The target is CheW from Bacillaceae, an adaptor protein of bacterial chemotaxis.

Target sequence: MSKVVVVRTGNEEYAIPLQSVVSIEKIEGITPIPKMPDYVTGMIEKRQNVIPVIDLEYIFYHRFIKPDEHTRLVVVKSGEHIIGILVNEAKEIIEIPSESVKQIGLLASPATAYILGVVSLNDCLVTIINSEVLIGSLEGINVLLAEMESRQ

Starting binder sequence: MDSIDELDDYVYDLIEEYSDDDPYFFQDVEENDDGGFDVYVFLFAKRSDSSSSSSYSRYRFRELDVTVRDPDEFSDAFLKFVDEVLARR

Folding the sequences together gives this model.
Amino acid sequence: MSKVVVVRTGNEEYAIPLQSVVSIEKIEGITPIPKMPDYVTGMIEKRQNVIPVIDLEYIFYHRFIKPDEHTRLVVVKSGEHIIGILVNEAKEIIEIPSESVKQIGLLASPATAYILGVVSLNDCLVTIINSEVLIGSLEGINVLLAEMESRQ
Amino acid sequence: MDSIDELDDYVYDLIEEYSDDDPYFFQDVEENDDGGFDVYVFLFAKRSDSSSSSSYSRYRFRELDVTVRDPDEFSDAFLKFVDEVLARR
Repeated sequence: MSKVVVVRTGNEEYAIPLQSVVSIEKIEGITPIPKMPDYVTGMIEKRQNVIPVIDLEYIFYHRFIKPDEHTRLVVVKSGEHIIGILVNEAKEIIEIPSESVKQIGLLASPATAYILGVVSLNDCLVTIINSEVLIGSLEGINVLLAEMESRQ
Repeated sequence: MDSIDELDDYVYDLIEEYSDDDPYFFQDVEENDDGGFDVYVFLFAKRSDSSSSSSYSRYRFRELDVTVRDPDEFSDAFLKFVDEVLARR
């Protein structure tokens, strides 16, 4: 059994293992960061911490999220870093038996290395993602992380 | 340590006391311009219709978003939230 947070990105559902999730928050006051990759929405300040924000819809579909009442920030731990993933909606937590997850590893490529598997929920396929692998694969991510460290 | 950290700890302890051994909630406490605190709770509660032979346990989210001046005001708001929102199926 594994626990995942189901999110909506664009019109599709994805799941993030709960063990990677630090928090889920409403979005307020995102400050743009100049000269960053397009997937970087900006940063937010939480007490004494600065958290970078990346746009998951842009990462997957090359379209920017248009914030609404359902938009949420899923804050994840990625190595030594805390990173906010902007999603269209955070829907639910589900406990999934490991045997229910369909593996795609035999045909996996570097472009899909972040996919842990796929599960069928209510006639919809939900892709389970490894947020650390996804984030680590992003072009320009080290520039973003260096910028966040300098602003701490 | 300041009063925002004390309120944050109080919020966590109160919600954890309400929740079972496997709580799924996140909170954010911020100081506002009026000398009070904005408290946001993002809580996943078990669905009332999960009594069937479903192979998956599912937890729907519920939100509490309130402005309070002290822990007692939060406690009052959370108890109302429990009675009016979480108890309703």

The site lies mainly on the target's strands, where Leu18, Ile24 and Ile93 sit among charged residues such as Lys3, Glu25, Lys46 and Glu92. The binder lays its sheet against this surface and pairs its third strand with the backbone of target Ile93 and Glu95, while its first helix meets target Arg47.

Every structure and every effect on binding here is a computational call, and none is measured. Each variant carries substitutions in the binder and is compared with the template, the best design so far.

What would you expect E30R/Y40F/F42M to do to binding? On the binder's first strand, Glu30 forms a salt bridge with target Lys46. On the second, Tyr40 lies against target Glu25 and Lys26 and hydrogen-bonds to Arg72, while Phe42 touches target Ile24 and Ala90.

Prediction: Strengthen it greatly, so this becomes the template. Arg30 pairs with target Glu25, possibly offsetting that residue's repulsion of binder Asp28. Phe40 keeps its packing without the hydrogen bond, and Met42 still touches target Ile24. The credit cannot be divided among them.

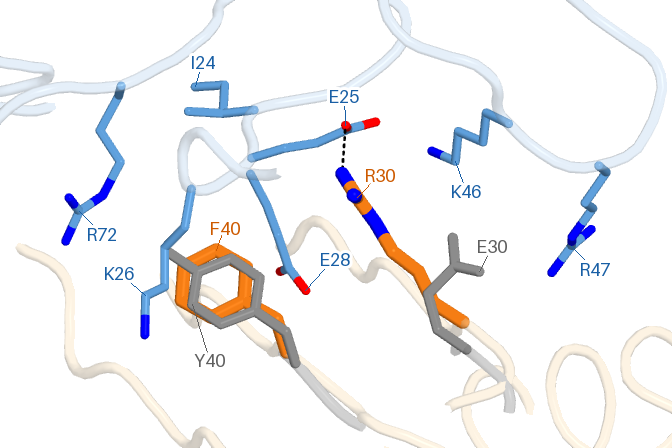
Y40F and E30R near target Glu25, Lys26, Lys46 and Arg72, with old side chains gray, new ones orange and target residues blue. These views use one predicted model apiece and draw its polar contacts as dashes; the description keeps to bonds found in a majority of the models.

Keep, cut or indifferent: what is your call on F44Y/R60N? Phe44, on the second strand, rests on target Glu92 and Ile93, and Arg60, on the third, pairs with that same glutamate.

Prediction: Cut; binding worsens. Tyr44 keeps the packing and adds target Ile24, but Asn60 only grazes Glu92. The lost charge pair or a hydroxyl in a partly nonpolar spot could be responsible.

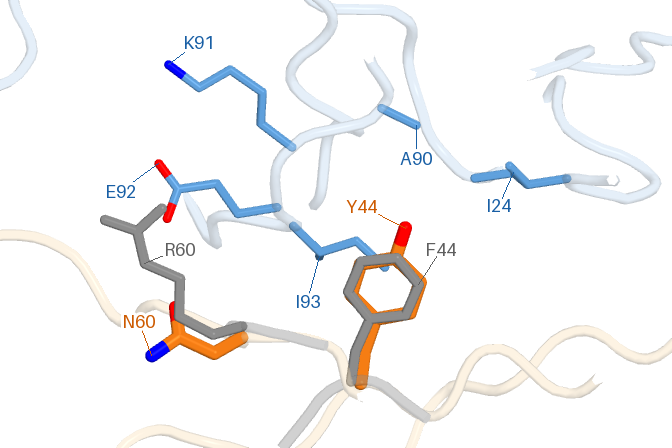
F44Y and R60N beside target Ile24, Glu92 and Ile93.

Does I4H/Y24E/Y56I undermine what the template does well? Ile4, in the first helix, touches target Arg47. Tyr24, on the first strand, hydrogen-bonds to target Lys3 and Glu95 and covers Leu18 and Ile93. Loop residue Tyr56 contacts target Ile96, Pro97, Ser100, Ser120 and Leu121.

Prediction: No, it builds on it and becomes the template. Glu24 forms a salt bridge with target Lys3 while retaining the nonpolar contacts, a plausible source of the gain. His4 stays against target Arg47, which now pairs with binder Asp2 in place of Asp8. Ile56 settles on target Ile94, so the tyrosine's broad contact appears dispensable.

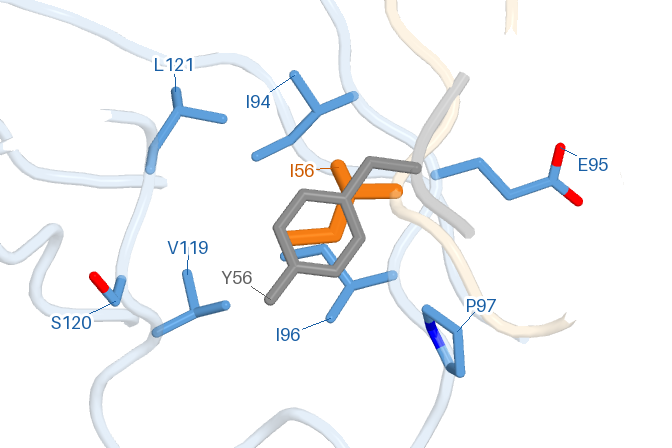
Y56I near target Ile94, Ile96, Pro97 and Leu121.

What verdict would you give S57A/F61P? Both lie on the third strand, where Ser57 makes a backbone hydrogen bond with target Glu95 and Phe61 leans on target Lys91.

Prediction: Favourable; binding goes up, and both substitutions carry forward. Ala57 and Pro61 preserve those contacts, and binder Phe44 regains target Ile24. Proline may stiffen the end of the pairing strand, though the contacts explain little.

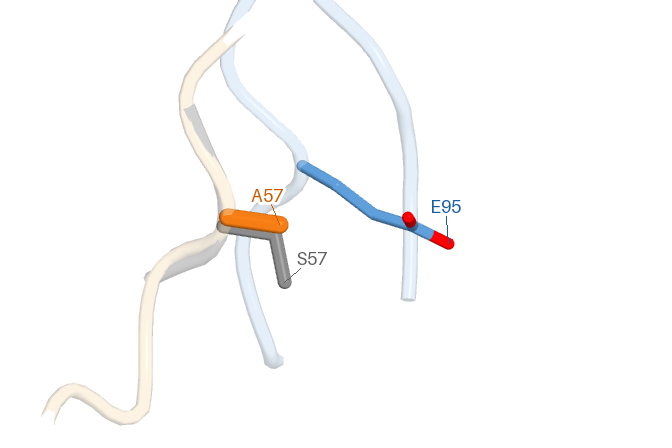
S57A beside target Glu95.

How, if at all, would F44E/R58K change binding? Phe44 sits on target Ile24, Glu92 and Ile93. Arg58, on the third strand, pairs with target Glu92 and lies along Ile94 and Leu121.

Prediction: Weaken it severely. No reliable bound arrangement emerges, so new contacts cannot be read. A carboxylate between isoleucines and near another glutamate seems costly, but Lys58 may contribute.

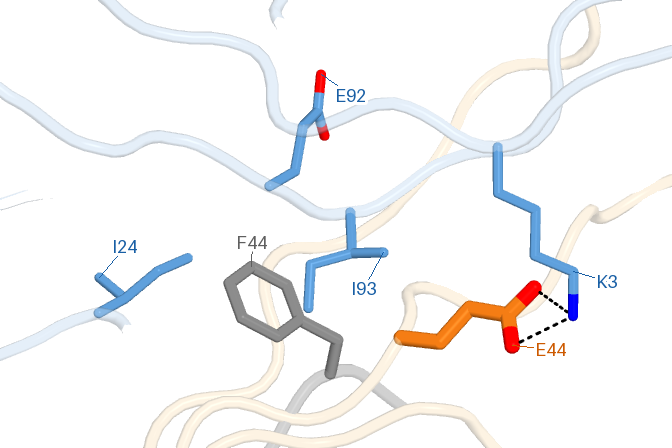
F44E with target Lys3, Ile24, Glu92 and Ile93.

Would you keep F40L/F44Y, cut it, or be indifferent? On the second strand, Phe40 covers target Glu25 and Lys26, and Phe44 covers target Ile24, Glu92 and Ile93.

Prediction: Cut; binding worsens sharply. Leu40 touches the same residues, while Tyr44 hydrogen-bonds to the backbone of target Lys91 and leaves Ile24. Tyrosine here has now accompanied two setbacks, suggesting the hydroxyl is unwelcome, although the smaller leucine may also pack less well.

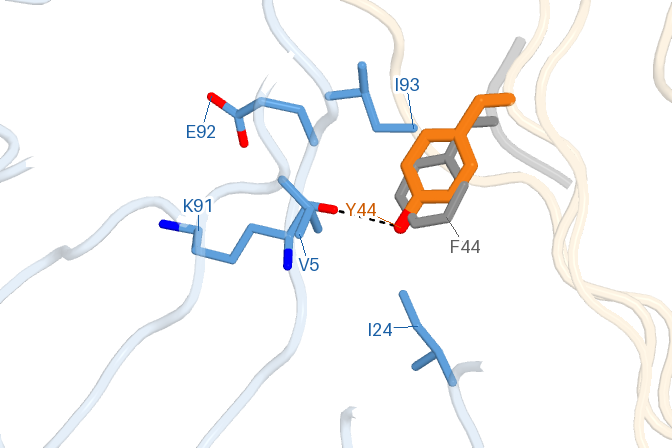
F44Y near target Ile24, Lys91, Glu92 and Ile93.

Does D65T/S75T undercut the template? Asp65, on the third strand, forms a salt bridge with target Lys26, while Ser75, in the second helix, has no lasting target contact.

Prediction: No, it keeps pace, and the template stays. Thr65 hydrogen-bonds to target Lys26 and Thr75 remains off the interface. A neutral polar partner seems sufficient for this lysine.

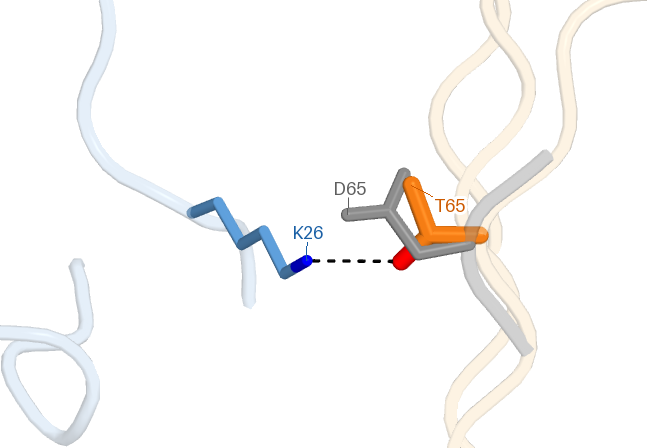
D65T beside target Lys26.

How would you judge E24R/R58N? Glu24 pairs with target Lys3 and touches Leu18 and Ile93. Arg58 pairs with target Glu92 and touches Ile94 and Leu121.

Prediction: Very unfavourable; binding drops steeply. Arg24 retains the nonpolar contacts but cannot pair with a lysine. The short Asn58 keeps only a hydrogen bond to target Glu92. Lost charge pairing at either position is a likely cause.

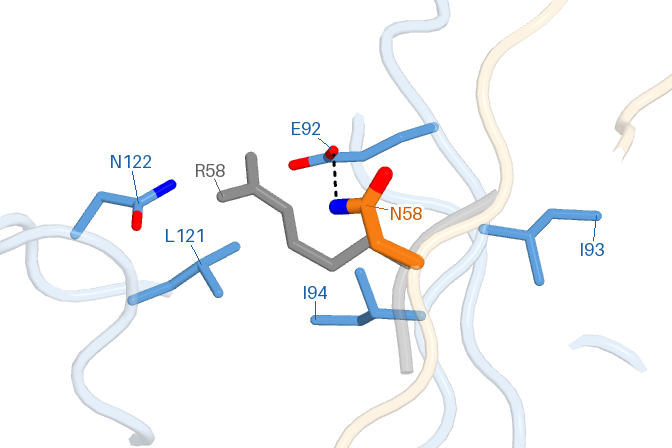
R58N with target Glu92, Ile94 and Leu121.

What do you expect from V11T/D28E/R60K? Asp28, on the first strand, pairs with target Lys46 and sits against the like-charged Glu25. Val11, in the first helix, and Arg60 hold no steady target contact in this template.

Prediction: Much weaker binding. Glu28 keeps the same partners, and Thr11 and Lys60 gain none. Elsewhere, binder Asp2 loses target Arg47, and binder Arg30 stops packing against target Glu28. The longer acid may disturb this charged cluster, but the contacts hardly account for so large a drop.

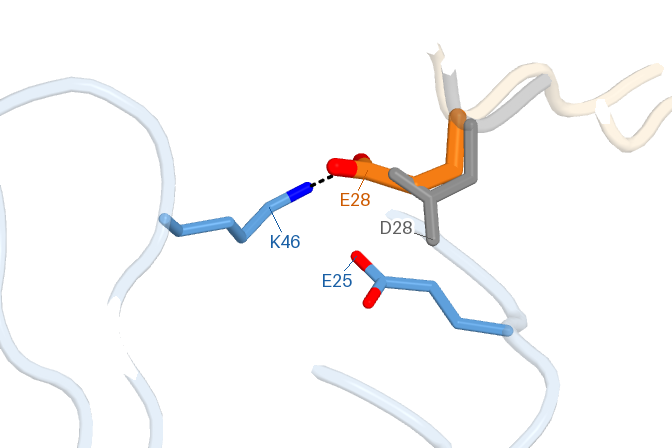
D28E between target Glu25 and Lys46.

Is M1G/F25L/R88T one to keep, to cut or to shrug at? Met1 begins the chain, Phe25 is on the first strand and Arg88 is in the second helix, none in steady touch with the target.

Prediction: Cut; binding worsens. The replacements make no lasting contact either. Binder Asp22 gains a backbone hydrogen bond to target Lys3, but Asp2 loses target Arg47. A looser terminus or altered packing within the binder could explain it.

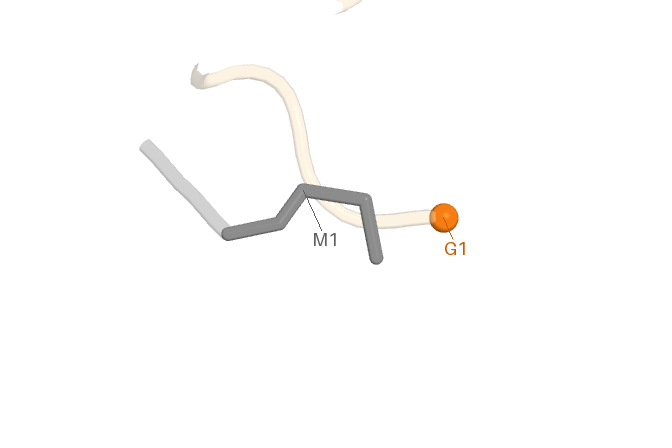
M1G, with the old binder laid onto the new pose and no target residue close enough to draw.

Does S50T/D70T/R88T compromise the template? Ser50 and Asp70 lie in loops and, like Arg88, do not engage the target.

Prediction: No, it holds level, and the template is unchanged. The threonines also stay off the interface. Since R88T is tolerated here, M1G or F25L more likely caused the previous loss.

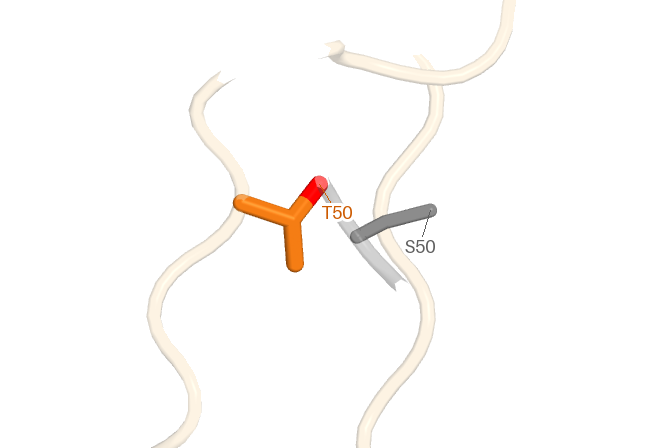
S50T, with no target residue close enough to draw.

What is your verdict on E24W/M42L? Glu24 links to target Lys3 and rests on Leu18 and Ile93, while Met42 touches target Ile24.

Prediction: Unfavourable; binding goes down. Trp24 and Leu42 keep the nonpolar contacts, but the salt bridge disappears, as does a hydrogen bond from binder His4 to target Arg47. A large ring probably cannot replace the charge at position 24, though Leu42 may share the blame.

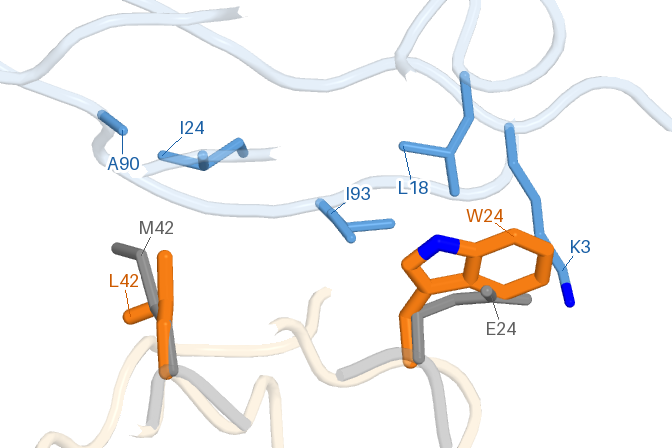
E24W and M42L near target Lys3, Leu18, Ile24 and Ile93.

What would D2L/D28E/R60K do to the strength of binding? Asp2, near the chain's start, pairs with target Arg47. Asp28 pairs with target Lys46 beside Glu25, and Arg60 has no regular partner.

Prediction: Weaken it greatly. Lys60 gains a salt bridge with target Glu92, but Leu2 loses target Arg47, binder Glu28 loses target Lys46, and binder Arg30 loses target Glu25. Both variants containing D28E/R60K fare badly, so even charge-preserving swaps seem risky, though both also lose the link from position 2.

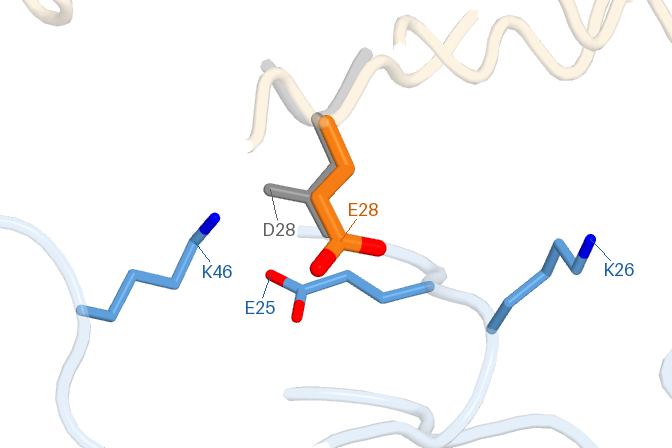
D28E near target Glu25, Lys26 and Lys46.

What is your call on R30E/A57G/E63K? Arg30 pairs with target Glu25 and Glu28, and Ala57 bonds to the backbone of target Glu95. Glu63, on the third strand, pairs with target Arg72.

Prediction: Cut; binding is far worse. Glu30 returns to target Lys46, Lys63 brings a like charge to target Arg72, and binder Met42 slips off target Ile24. Gly57 keeps the backbone bond. The charge reversals are the likeliest causes, though glycine may also loosen the strand.

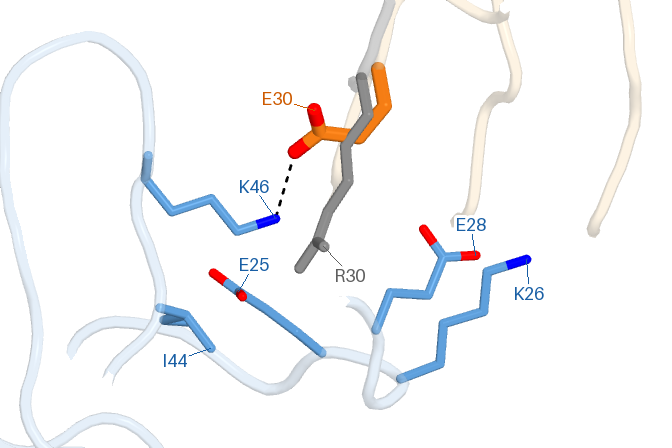
R30E near target Glu25, Glu28 and Lys46.

Does F26H/R30I/A57L work against the template's strengths? Phe26, on the first strand, nestles against target Leu18, Val21, Val22, Ser23 and Ile24. Arg30 pairs with target Glu25 and Glu28, and Ala57 with the backbone of target Glu95.

Prediction: Yes, it undermines them badly. His26 reaches only target Ser23 and Ile24, and Ile30 touches target Glu28 without any charge pairing. Leu57 keeps the backbone bond and adds packing on target Glu95. Lost hydrophobic cover and lost salt bridges plausibly both matter.

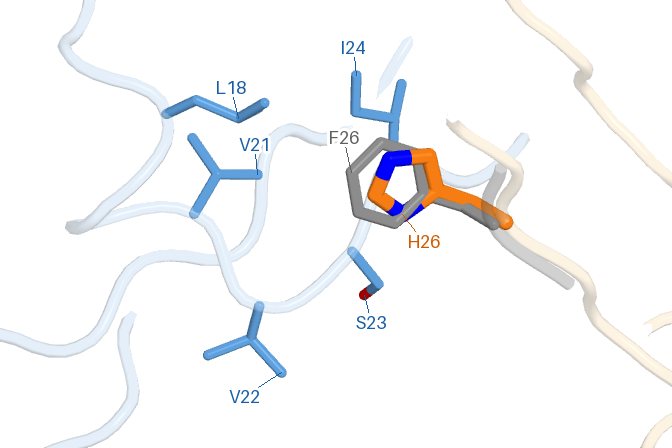
F26H with target Leu18, Val21, Val22, Ser23 and Ile24.

How would you rate P23I/D65T? Pro23 opens the first strand without a steady target contact, and Asp65 pairs with target Lys26.

Prediction: Favourable; binding rises, and this becomes the template. Thr65 again hydrogen-bonds to target Lys26. Ile23 stays off the target, but binder Asp21 gains a backbone hydrogen bond to target Lys3, and Pro61 reaches target Glu92. Because D65T was neutral alongside S75T, the gain may come from isoleucine suiting a strand better than proline does.

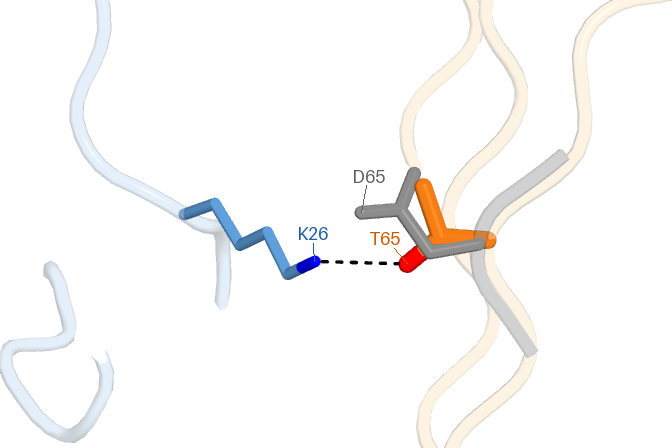
D65T next to target Lys26.

What effect, if any, would you expect from K46Q/P71F? The binder's own Lys46, on the second strand, and Pro71, in the second helix, make no sustained contact with the target.

Prediction: Weaker binding. Neither replacement engages the target, so the contacts offer no explanation.

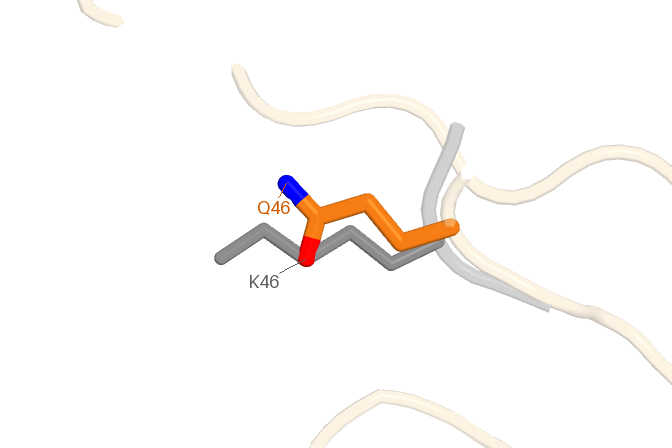
K46Q, with no target residue close enough to draw.

The best design overall is the P23I/D65T variant, which carries I4H/P23I/Y24E/E30R/Y40F/F42M/Y56I/S57A/F61P/D65T. Its interface is modelled with confidence, and its predicted binding is far better than that of the start.

Final binder sequence: MDSHDELDDYVYDLIEEYSDDDIEFFQDVRENDDGGFDVFVMLFAKRSDSSSSSSIARYRPRELTVTVRDPDEFSDAFLKFVDEVLARR

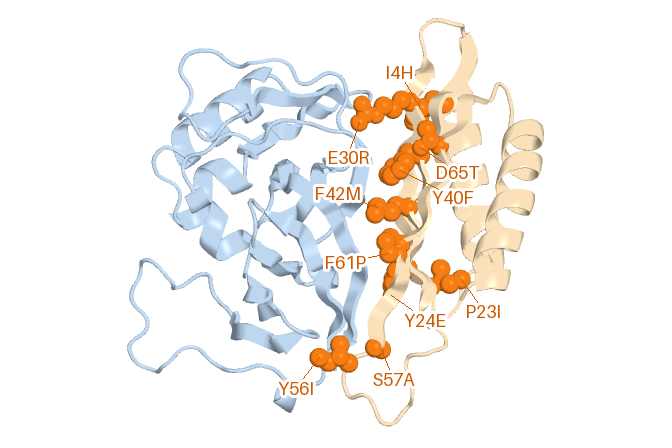
The final complex, with the target pale blue, the binder pale orange and side chains that differ from the start as orange spheres.

Because substitutions came in groups, single-position preferences are inferences. The predictions favor a nonpolar centre, with binder Phe26 over target Leu18, Val21 and Ile24, Met42 and Phe44 on target Ile24, and Phe40 along target Glu25 and Lys26. Beside it, binder Ala57 and Tyr59 pair with the backbone of target Glu95 and Ile93.

Around that centre, they favor matched charges: binder Glu24 for target Lys3, Asp28 for target Lys46, Arg30 for target Glu25 and Glu28, Arg58 for target Glu92, Glu63 for target Arg72, and Asp2 and Asp5 for target Arg47. A threonine at position 65 appears enough for target Lys26.

The predictions argue against added polarity at binder positions 26 and 44, against removing or reversing the charges at 24, 30, 58 and 63, and against combining D28E with R60K. They also call for care away from the interface, where substitutions may help or harm through the binder's own shape.